# Designing a minibinder against an AfsA-related hotdog domain

A lone tryptophan, set in a helix, marks the site studied here on an AfsA-related hotdog domain-containing protein from an unclassified *Amycolatopsis*. The site also takes in an exposed strand edge and several loops. Mutants of a 68-residue minibinder were compared in turn with the current lead, initially the starting design. All structures and outcomes described here were computed, and none was measured.

Target sequence: MIQKMRGDGMPGATKLVGGQGVAECDWDRIRDEIAHRGTSGEVEIHPLTHGPLSDRSETHKHNPHNVLVAGLEPVGDHEFEAALRLHNDQEFQLDHMGVHVQGMIVLEAARQMYLAVCERYYPGEGEIHLFDKMETTFRNFLYPLETRLRSAVTAGTSDLGRPVFDVRTEFRQAGLHIAEVRTVGTALSAQSLERKEHRGAERALRHALKNAPAPDPAR

Starting binder sequence: MDVFDPSPDDPIPLVLAVNRAQLEAIERGDRRWDALFGPNGRAIVIYKGDLYVYRNRRLRKVASRRRR

Computed backbone of the complex, before any changes:
Amino acid sequence: MIQKMRGDGMPGATKLVGGQGVAECDWDRIRDEIAHRGTSGEVEIHPLTHGPLSDRSETHKHNPHNVLVAGLEPVGDHEFEAALRLHNDQEFQLDHMGVHVQGMIVLEAARQMYLAVCERYYPGEGEIHLFDKMETTFRNFLYPLETRLRSAVTAGTSDLGRPVFDVRTEFRQAGLHIAEVRTVGTALSAQSLERKEHRGAERALRHALKNAPAPDPAR
Amino acid sequence: MDVFDPSPDDPIPLVLAVNRAQLEAIERGDRRWDALFGPNGRAIVIYKGDLYVYRNRRLRKVASRRRR
């Protein structure tokens, strides 16, 4: 009696629902298994879709596996949405055996969302974003399933004339608020950053050398 | 009976990529995974391209990634 697969409505077919980290080649393998078993007409595949990944240059990531933001688009005045795309790192050797995503992934996704939004929709003479503050509230556990990010941006100018961004990013899953991250930062030129880094690194190294233990004379 | 055999009475199957520690926990029947798979749920678990079928808190490999 279970053979009653009807074309006149939604059949009683099995639905495969995709979670995070399932690549297209994985779905190809699943489709091959379905075809081999001769049940392809009774299995519906629903991959997790997220749209195009954010540019690696916008998220400041070399490895595309580390890009966590996809499908970024404006949804209102100074409001933006994207999907979380989690490539579950198979080289993650920490003692994380649980079903929920680590909170640090939420922070990194919020950082990438901030950068992608600001660089794409608030371009200016500032090229580098420095974070002054990140405030995070975790409300519910995040699972490796479909997740939406929504950011609201308040843009301004500091007393020194530098662009300032106050970005509030909300993570939602299954109708629940997962987390909220407020990121406040300033934009400055790459040249200004280089000068700050040079001075800071010189000072830090000089301090370290003054307080370092004596080197081994047998060098 | 696995996830590839249609059954209208079964829970909705999930397809999920996992890391090594998660795969081992699922293989041991770690109850923390009941939140996603349920005790009688069906799922496909993917680890480094290998396909596993989850059923009755057990994993069974169904297909291996072809090596070159």
């Amino acid at each position: 009696m279970i053979q009653k697969m009807r074309g006149d409505g939604m059949p009683g077919a099995t639905k495969l629902v995709g979670g995070q980290g399932v690549a297209e080649c994985d779905w190809d393998r699943i489709r091959d298994e379905i075809a081999h078993r001769g049940t392809s007409g009774e299995v519906e595949i629903h991959p997790l879709t997220h749209g195009p990944l954010s540019d690696r240059s916008e998220t400041h990531k070399h490895n595309p596996h580390n890009v966590l933001v996809a499908g970024l688009e404006p949804v209102g005045d100074h409001e933006f949405e994207a999907a979380l795309r989690l490539h579950n790192d198979q080289e993650f050797q920490l003692d994380h055996m649980g079903v929920h995503v680590q909170g640090m992934i939420v922070l990194e996704a919020a950082r990438q969302m901030y950068l992608a939004v600001c660089e794409r929709y608030y371009p200016g003479e500032g090229e580098i974003h420095l974070f002054d503050k990140m405030e995070t509230t975790f409300r519910n556990f995040l699972y490796p399933l479909e997740t939406r990010l929504r950011s609201a941006v308040t843009a301004g100018t500091s007393d020194l004339g530098r662009p300032v961004f106050d970005v509030r990013t909300e993570f939602r899953q299954a109708g629940l608020h997962i987390a909220e991250v407020r990121t406040v930062g300033t934009a400055l030129s790459a040249q200004s950053l280089e000068r700050k880094e040079h001075r800071g690194a010189e000072r830090a190294l000089r301090h370290a050398l003054k307080n370092a233990p004596a080197p081994d004379p047998a060098r | 009976m696995d996830v590839f055999d249609p059954s209208p009475d079964d829970p909705i199957p999930l397809v999920l990529a996992v890391n090594r520690a998660q795969l081992e926990a699922i293989e041991r029947g770690d109850r923390r995974w009941d939140a996603l798979f349920g005790p009688n749920g069906r799922a496909i678990v993917i680890y480094k391209g290998d396909l596993y079928v989850y059923r009755n808190r057990r994993l069974r490999k169904v297909a291996s990634r072809r090596r070159r």

## The paired strand and the second helix

The substitution V15P, in the binder's first strand, was computed to be highly unfavorable. The valine had formed backbone hydrogen bonds with target V17 and G19, while its side chain lay among target L16, V22, W27 and I30. The mutant could not be placed reliably on the target. Proline lacks an amide hydrogen and restricts the backbone, so it probably disrupted the strand pairing.

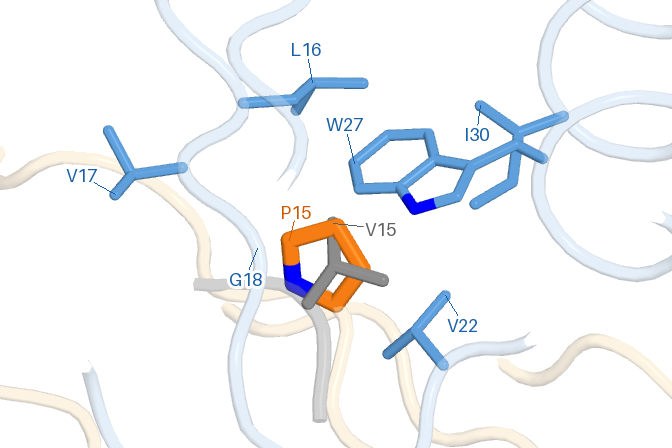
V15P beside target L16, V17, G18, V22, W27 and I30, with the old side chain in gray, the new one in orange and target residues in blue. These views use one predicted model apiece and draw its polar contacts as dashes; the text follows the consensus of the predictions, so the two can differ.

L36A, in the binder's second helix, was predicted to be neutral and was not kept. Leucine had reached target V99, Y143, P144 and L145, whereas alanine retained only V99, and binder L16 lost contact with target G19. The wider reach of leucine thus appeared dispensable.

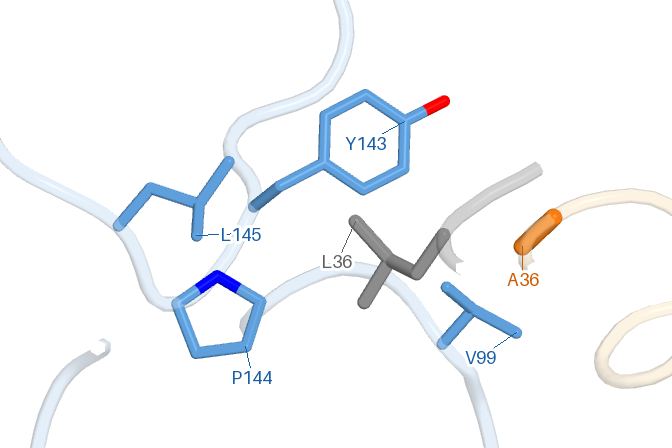
L36A with target V99, Y143, P144 and L145.

Back on the first strand, the L14S mutant ranked lower than the current lead. Leucine had rested against target L145, but serine only grazed target V17. The loss of nonpolar packing probably outweighed a new salt bridge between binder D5 and target R37.

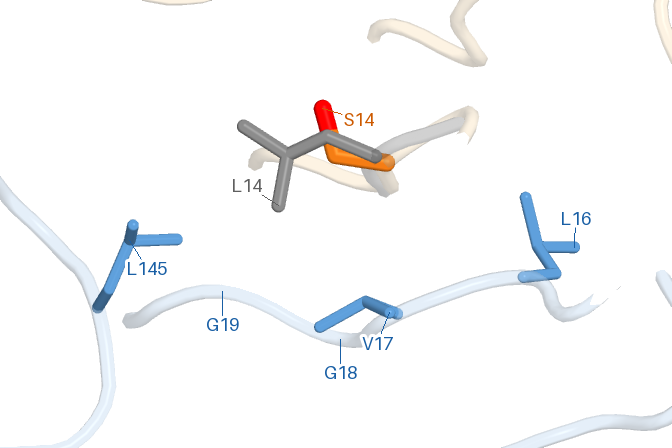
L14S with target L16 to G19 and L145.

## The N-terminal loop

With D2H, the modelled interface was about as good as before, and aspartate was retained. Its salt bridge to target R37 gave way to a hydrogen bond and packing between histidine and the same arginine, apparently an even exchange.

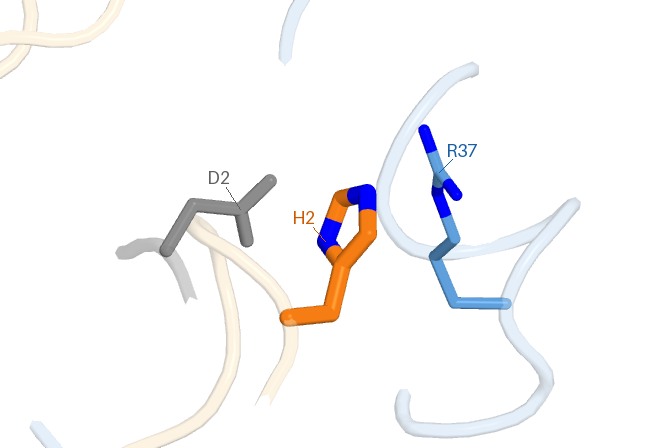
D2H beside target R37, with the old binder laid onto the new pose.

P8Y was also predicted to be neutral and was set aside. Neither proline nor tyrosine made a persistent target contact from this loop position, so the aromatic ring presumably had little to contribute.

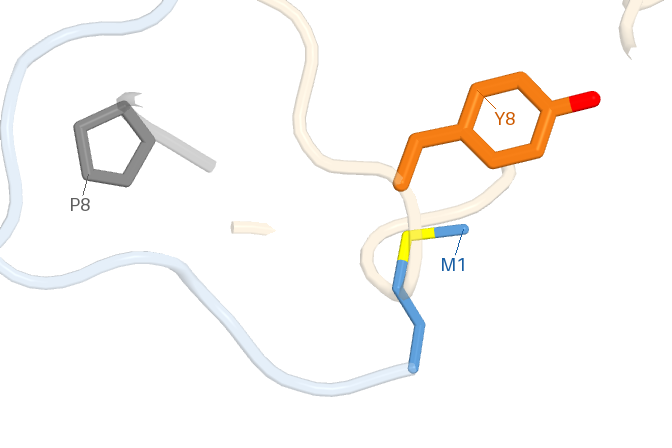
P8Y and target M1, with the old binder superposed on the new pose.

## The end of the first strand and the first helix

The A17P mutant was predicted to bind more tightly and became the current lead. Alanine, at the end of the first strand, had touched target G21 and made a backbone hydrogen bond to target N88. Proline preserved both and added packing against target Q20, V22 and D89. Nearby, binder L16 gained contact with target N88, and binder N19 with target D89. The ring probably filled space between these target loops and steadied the strand end, where the backbone hydrogen bond evidently needed no amide hydrogen from the binder.

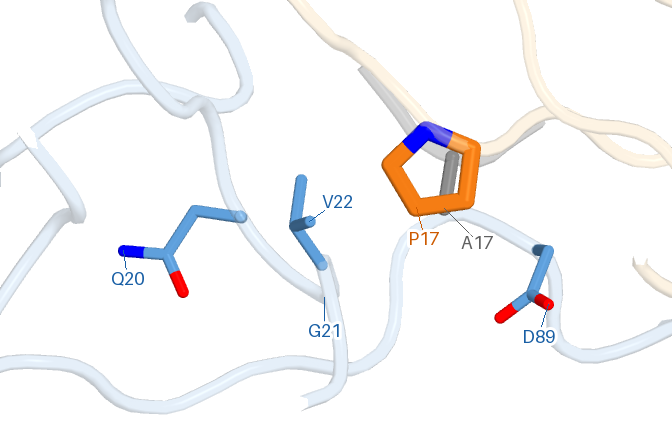
A17P among target Q20, G21, V22 and D89.

R28L, in the binder's first helix, ranked level with the new lead and was not adopted. Arginine had only brushed target M97, and leucine found no lasting partner. A contact between binder P6 and target E42 disappeared without evident cost.

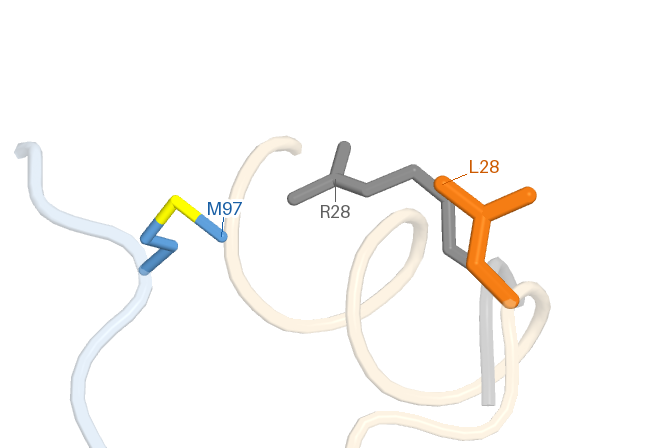
R28L with target M97.

## Loop and helix positions at the rim

The loop substitution P6Q was computed to be neutral, leaving the lead unchanged. Glutamine lay against target T14 instead of E42, and the backbone hydrogen bond from binder S64 to target R29 was lost. The loop seemed able to change partners with little consequence.

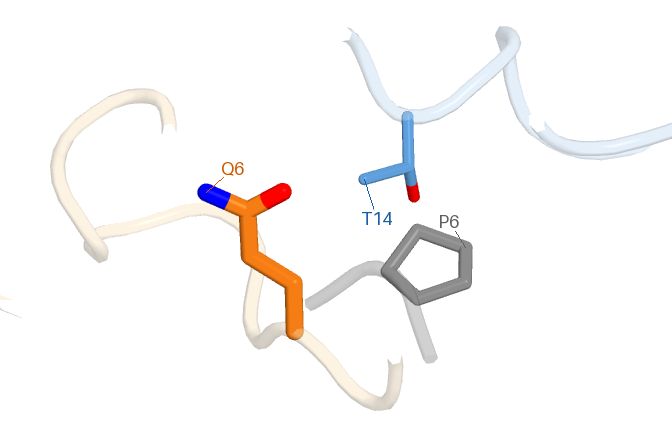
P6Q beside target T14, with the old binder overlaid on the new pose.

R28N made no appreciable difference to the ranking, and arginine stayed. Like leucine, asparagine lost the marginal contact with target M97, and binder P6 again left target E42. That charged, nonpolar and polar side chains fared alike suggested that position 28 contributed little to the interface.

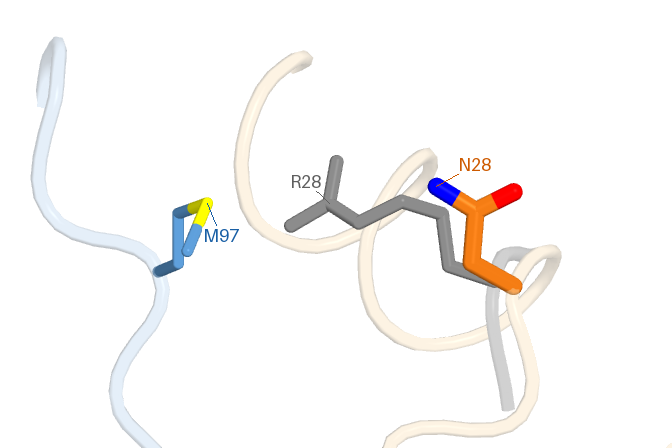
R28N with target M97.

D5L, in the N-terminal loop, was predicted to be neutral and was not carried forward. Aspartate had skimmed target T39 in this lead, while leucine held no steady contact. Binder V62 gained a backbone hydrogen bond to target R37, perhaps offsetting the packing lost by binder P6 and P13 against target E42 and T14, respectively.

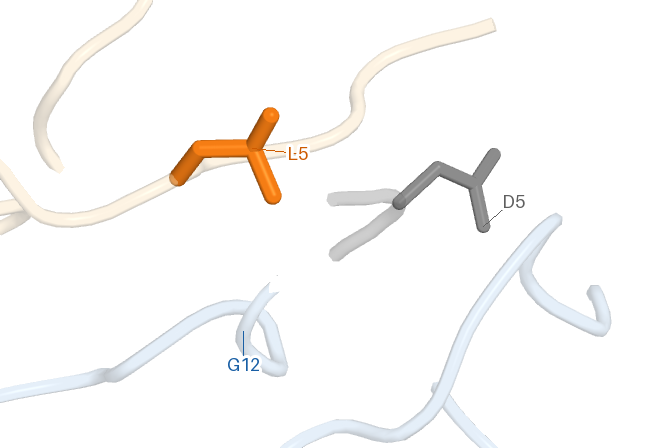
D5L and target G12, with the old binder laid onto the new pose.

## The first strand and the loop entering it

The modelled interface deteriorated sharply with V15Y. In the current lead, valine paired with the backbone of target V17 and G19 and fitted against target V22, W27 and I30; with tyrosine, no dependable pose emerged. Tyrosine retains an amide hydrogen, so its bulk was the likelier problem. Together with V15P, this suggested that the position needed both an ordinary strand backbone and a compact side chain.

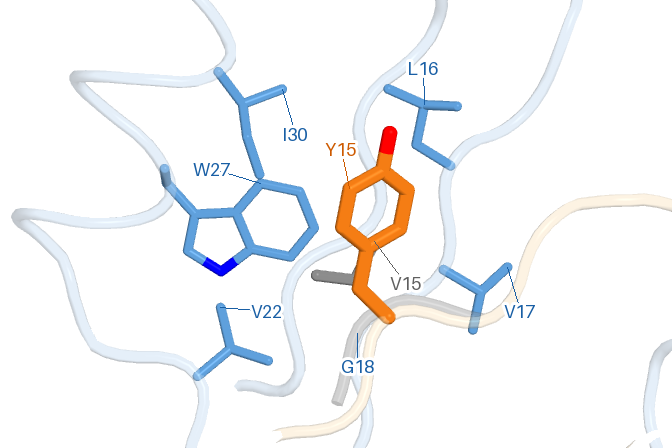
V15Y with target L16, V17, G18, V22, W27 and I30.

I12E, in the loop just before the strand, ranked far higher and joined A17P in the current lead. Isoleucine had leaned on target K15, whereas glutamate lay against target V17. Along the loop, binder D5 gained a salt bridge to target R37, binder P6 reached target V43, and binder S7 formed a backbone hydrogen bond to target T14. Binder I44 lost its packing with target L16, and binder S64 its hydrogen bond to target R29.

Although an acid might be expected to pair with target K15, no such salt bridge was seen. The glutamate's own contact did not explain so large a gain, which may have come from a better seating of the whole loop.

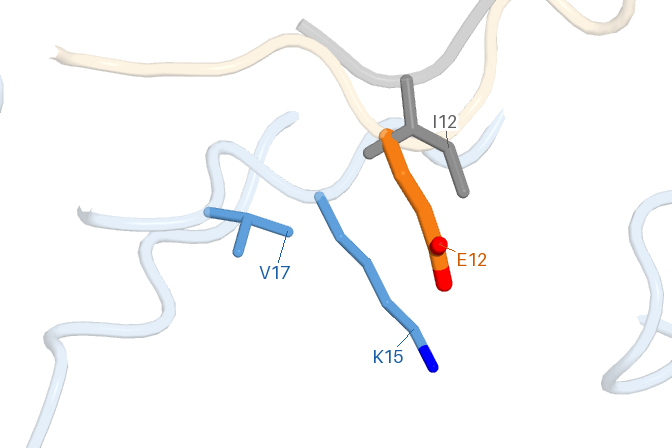
I12E with target K15 and V17.

The strand substitution L16H was predicted to be strongly deleterious. The binder's leucine had spanned target G19, N88 and P144, of which histidine kept only P144. Binder N19 lost its hydrogen bond to the backbone of target H96, binder Q22 its packing with target M97, and binder P6 its contact with target V43, although binder I44 regained target L16. The flat, more polar imidazole probably fitted this meeting point of target loops poorly and unsettled its neighbours.

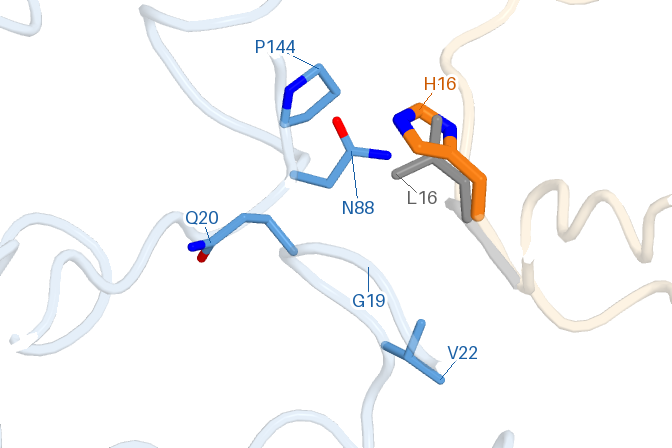
L16H with target G19, Q20, V22, N88 and P144.

## The N-terminal loop along the target helix

The F4R mutant was predicted to bind more weakly. Phenylalanine had covered I30, E33, I34 and R37 on the target helix and made a backbone hydrogen bond to target T39. Arginine made no stable contact, the salt bridges from binder D2 and D5 to target R37 vanished, and binder P6 left target E42. Binder I44 again touched target L16, while binder R65 approached the like charge of target R29. The phenyl ring probably anchored the loop on a largely nonpolar patch, where a positive charge beside target R37 would be unwelcome.

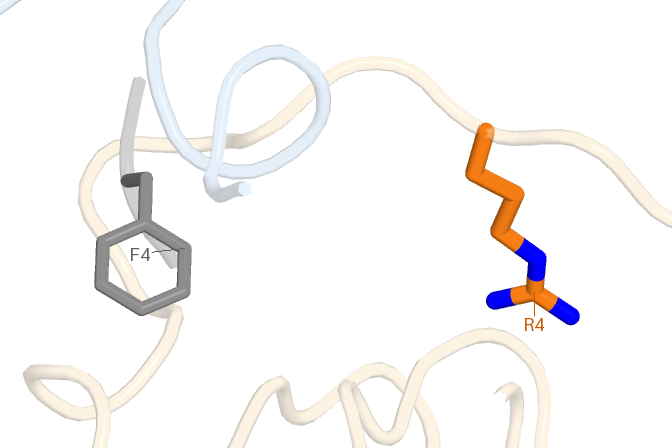
F4R, with the old binder superposed on the new pose and no target residue drawn.

P6L ranked about the same as the current lead and was not retained. Proline had contacted target T39, E42 and V43, whereas leucine met target T14. Binder D2 exchanged its salt bridge to target R37 for packing with target T39 and hydrogen bonds to target S40, and binder F4 lost its contacts with target R37 and T39. As with P6Q, the loop apparently found a comparable arrangement.

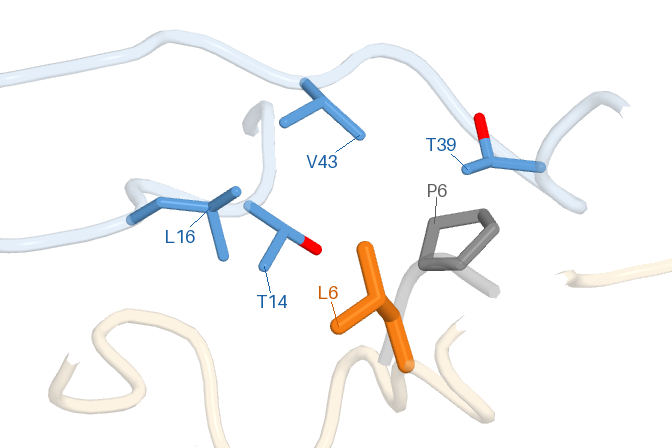
P6L with target T14, L16, T39 and V43, the old binder overlaid on the new pose.

## The interface as a whole

The best design was I12E+A17P, which ranked far higher than the starting design and had a confidently predicted interface.

Final binder sequence: MDVFDPSPDDPEPLVLPVNRAQLEAIERGDRRWDALFGPNGRAIVIYKGDLYVYRNRRLRKVASRRRR

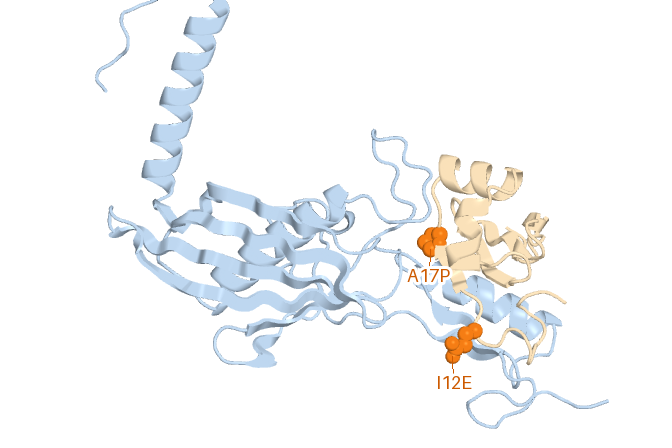
The final complex, with the target in pale blue, the binder in pale orange and the I12E and A17P side chains as orange spheres.

The predictions favored a binder strand paired with target V17 and G19. Along it, they preferred leucine at 14 against target L145, compact valine at 15 beside target W27, leucine at 16 between target N88 and P144, and proline at 17 against target Q20 to V22. In the preceding loop, they favored glutamate over isoleucine at 12 and phenylalanine at 4 on the target helix. Binder positions 2, 5, 6, 8, 28 and 36 tolerated the substitutions tried but gained nothing, while other contacting residues, such as binder Q22 and W33, went untested. By these predictions, a binder should avoid proline or a bulky aromatic at 15, and polar or charged replacements for the nonpolar side chains at 4, 14 and 16.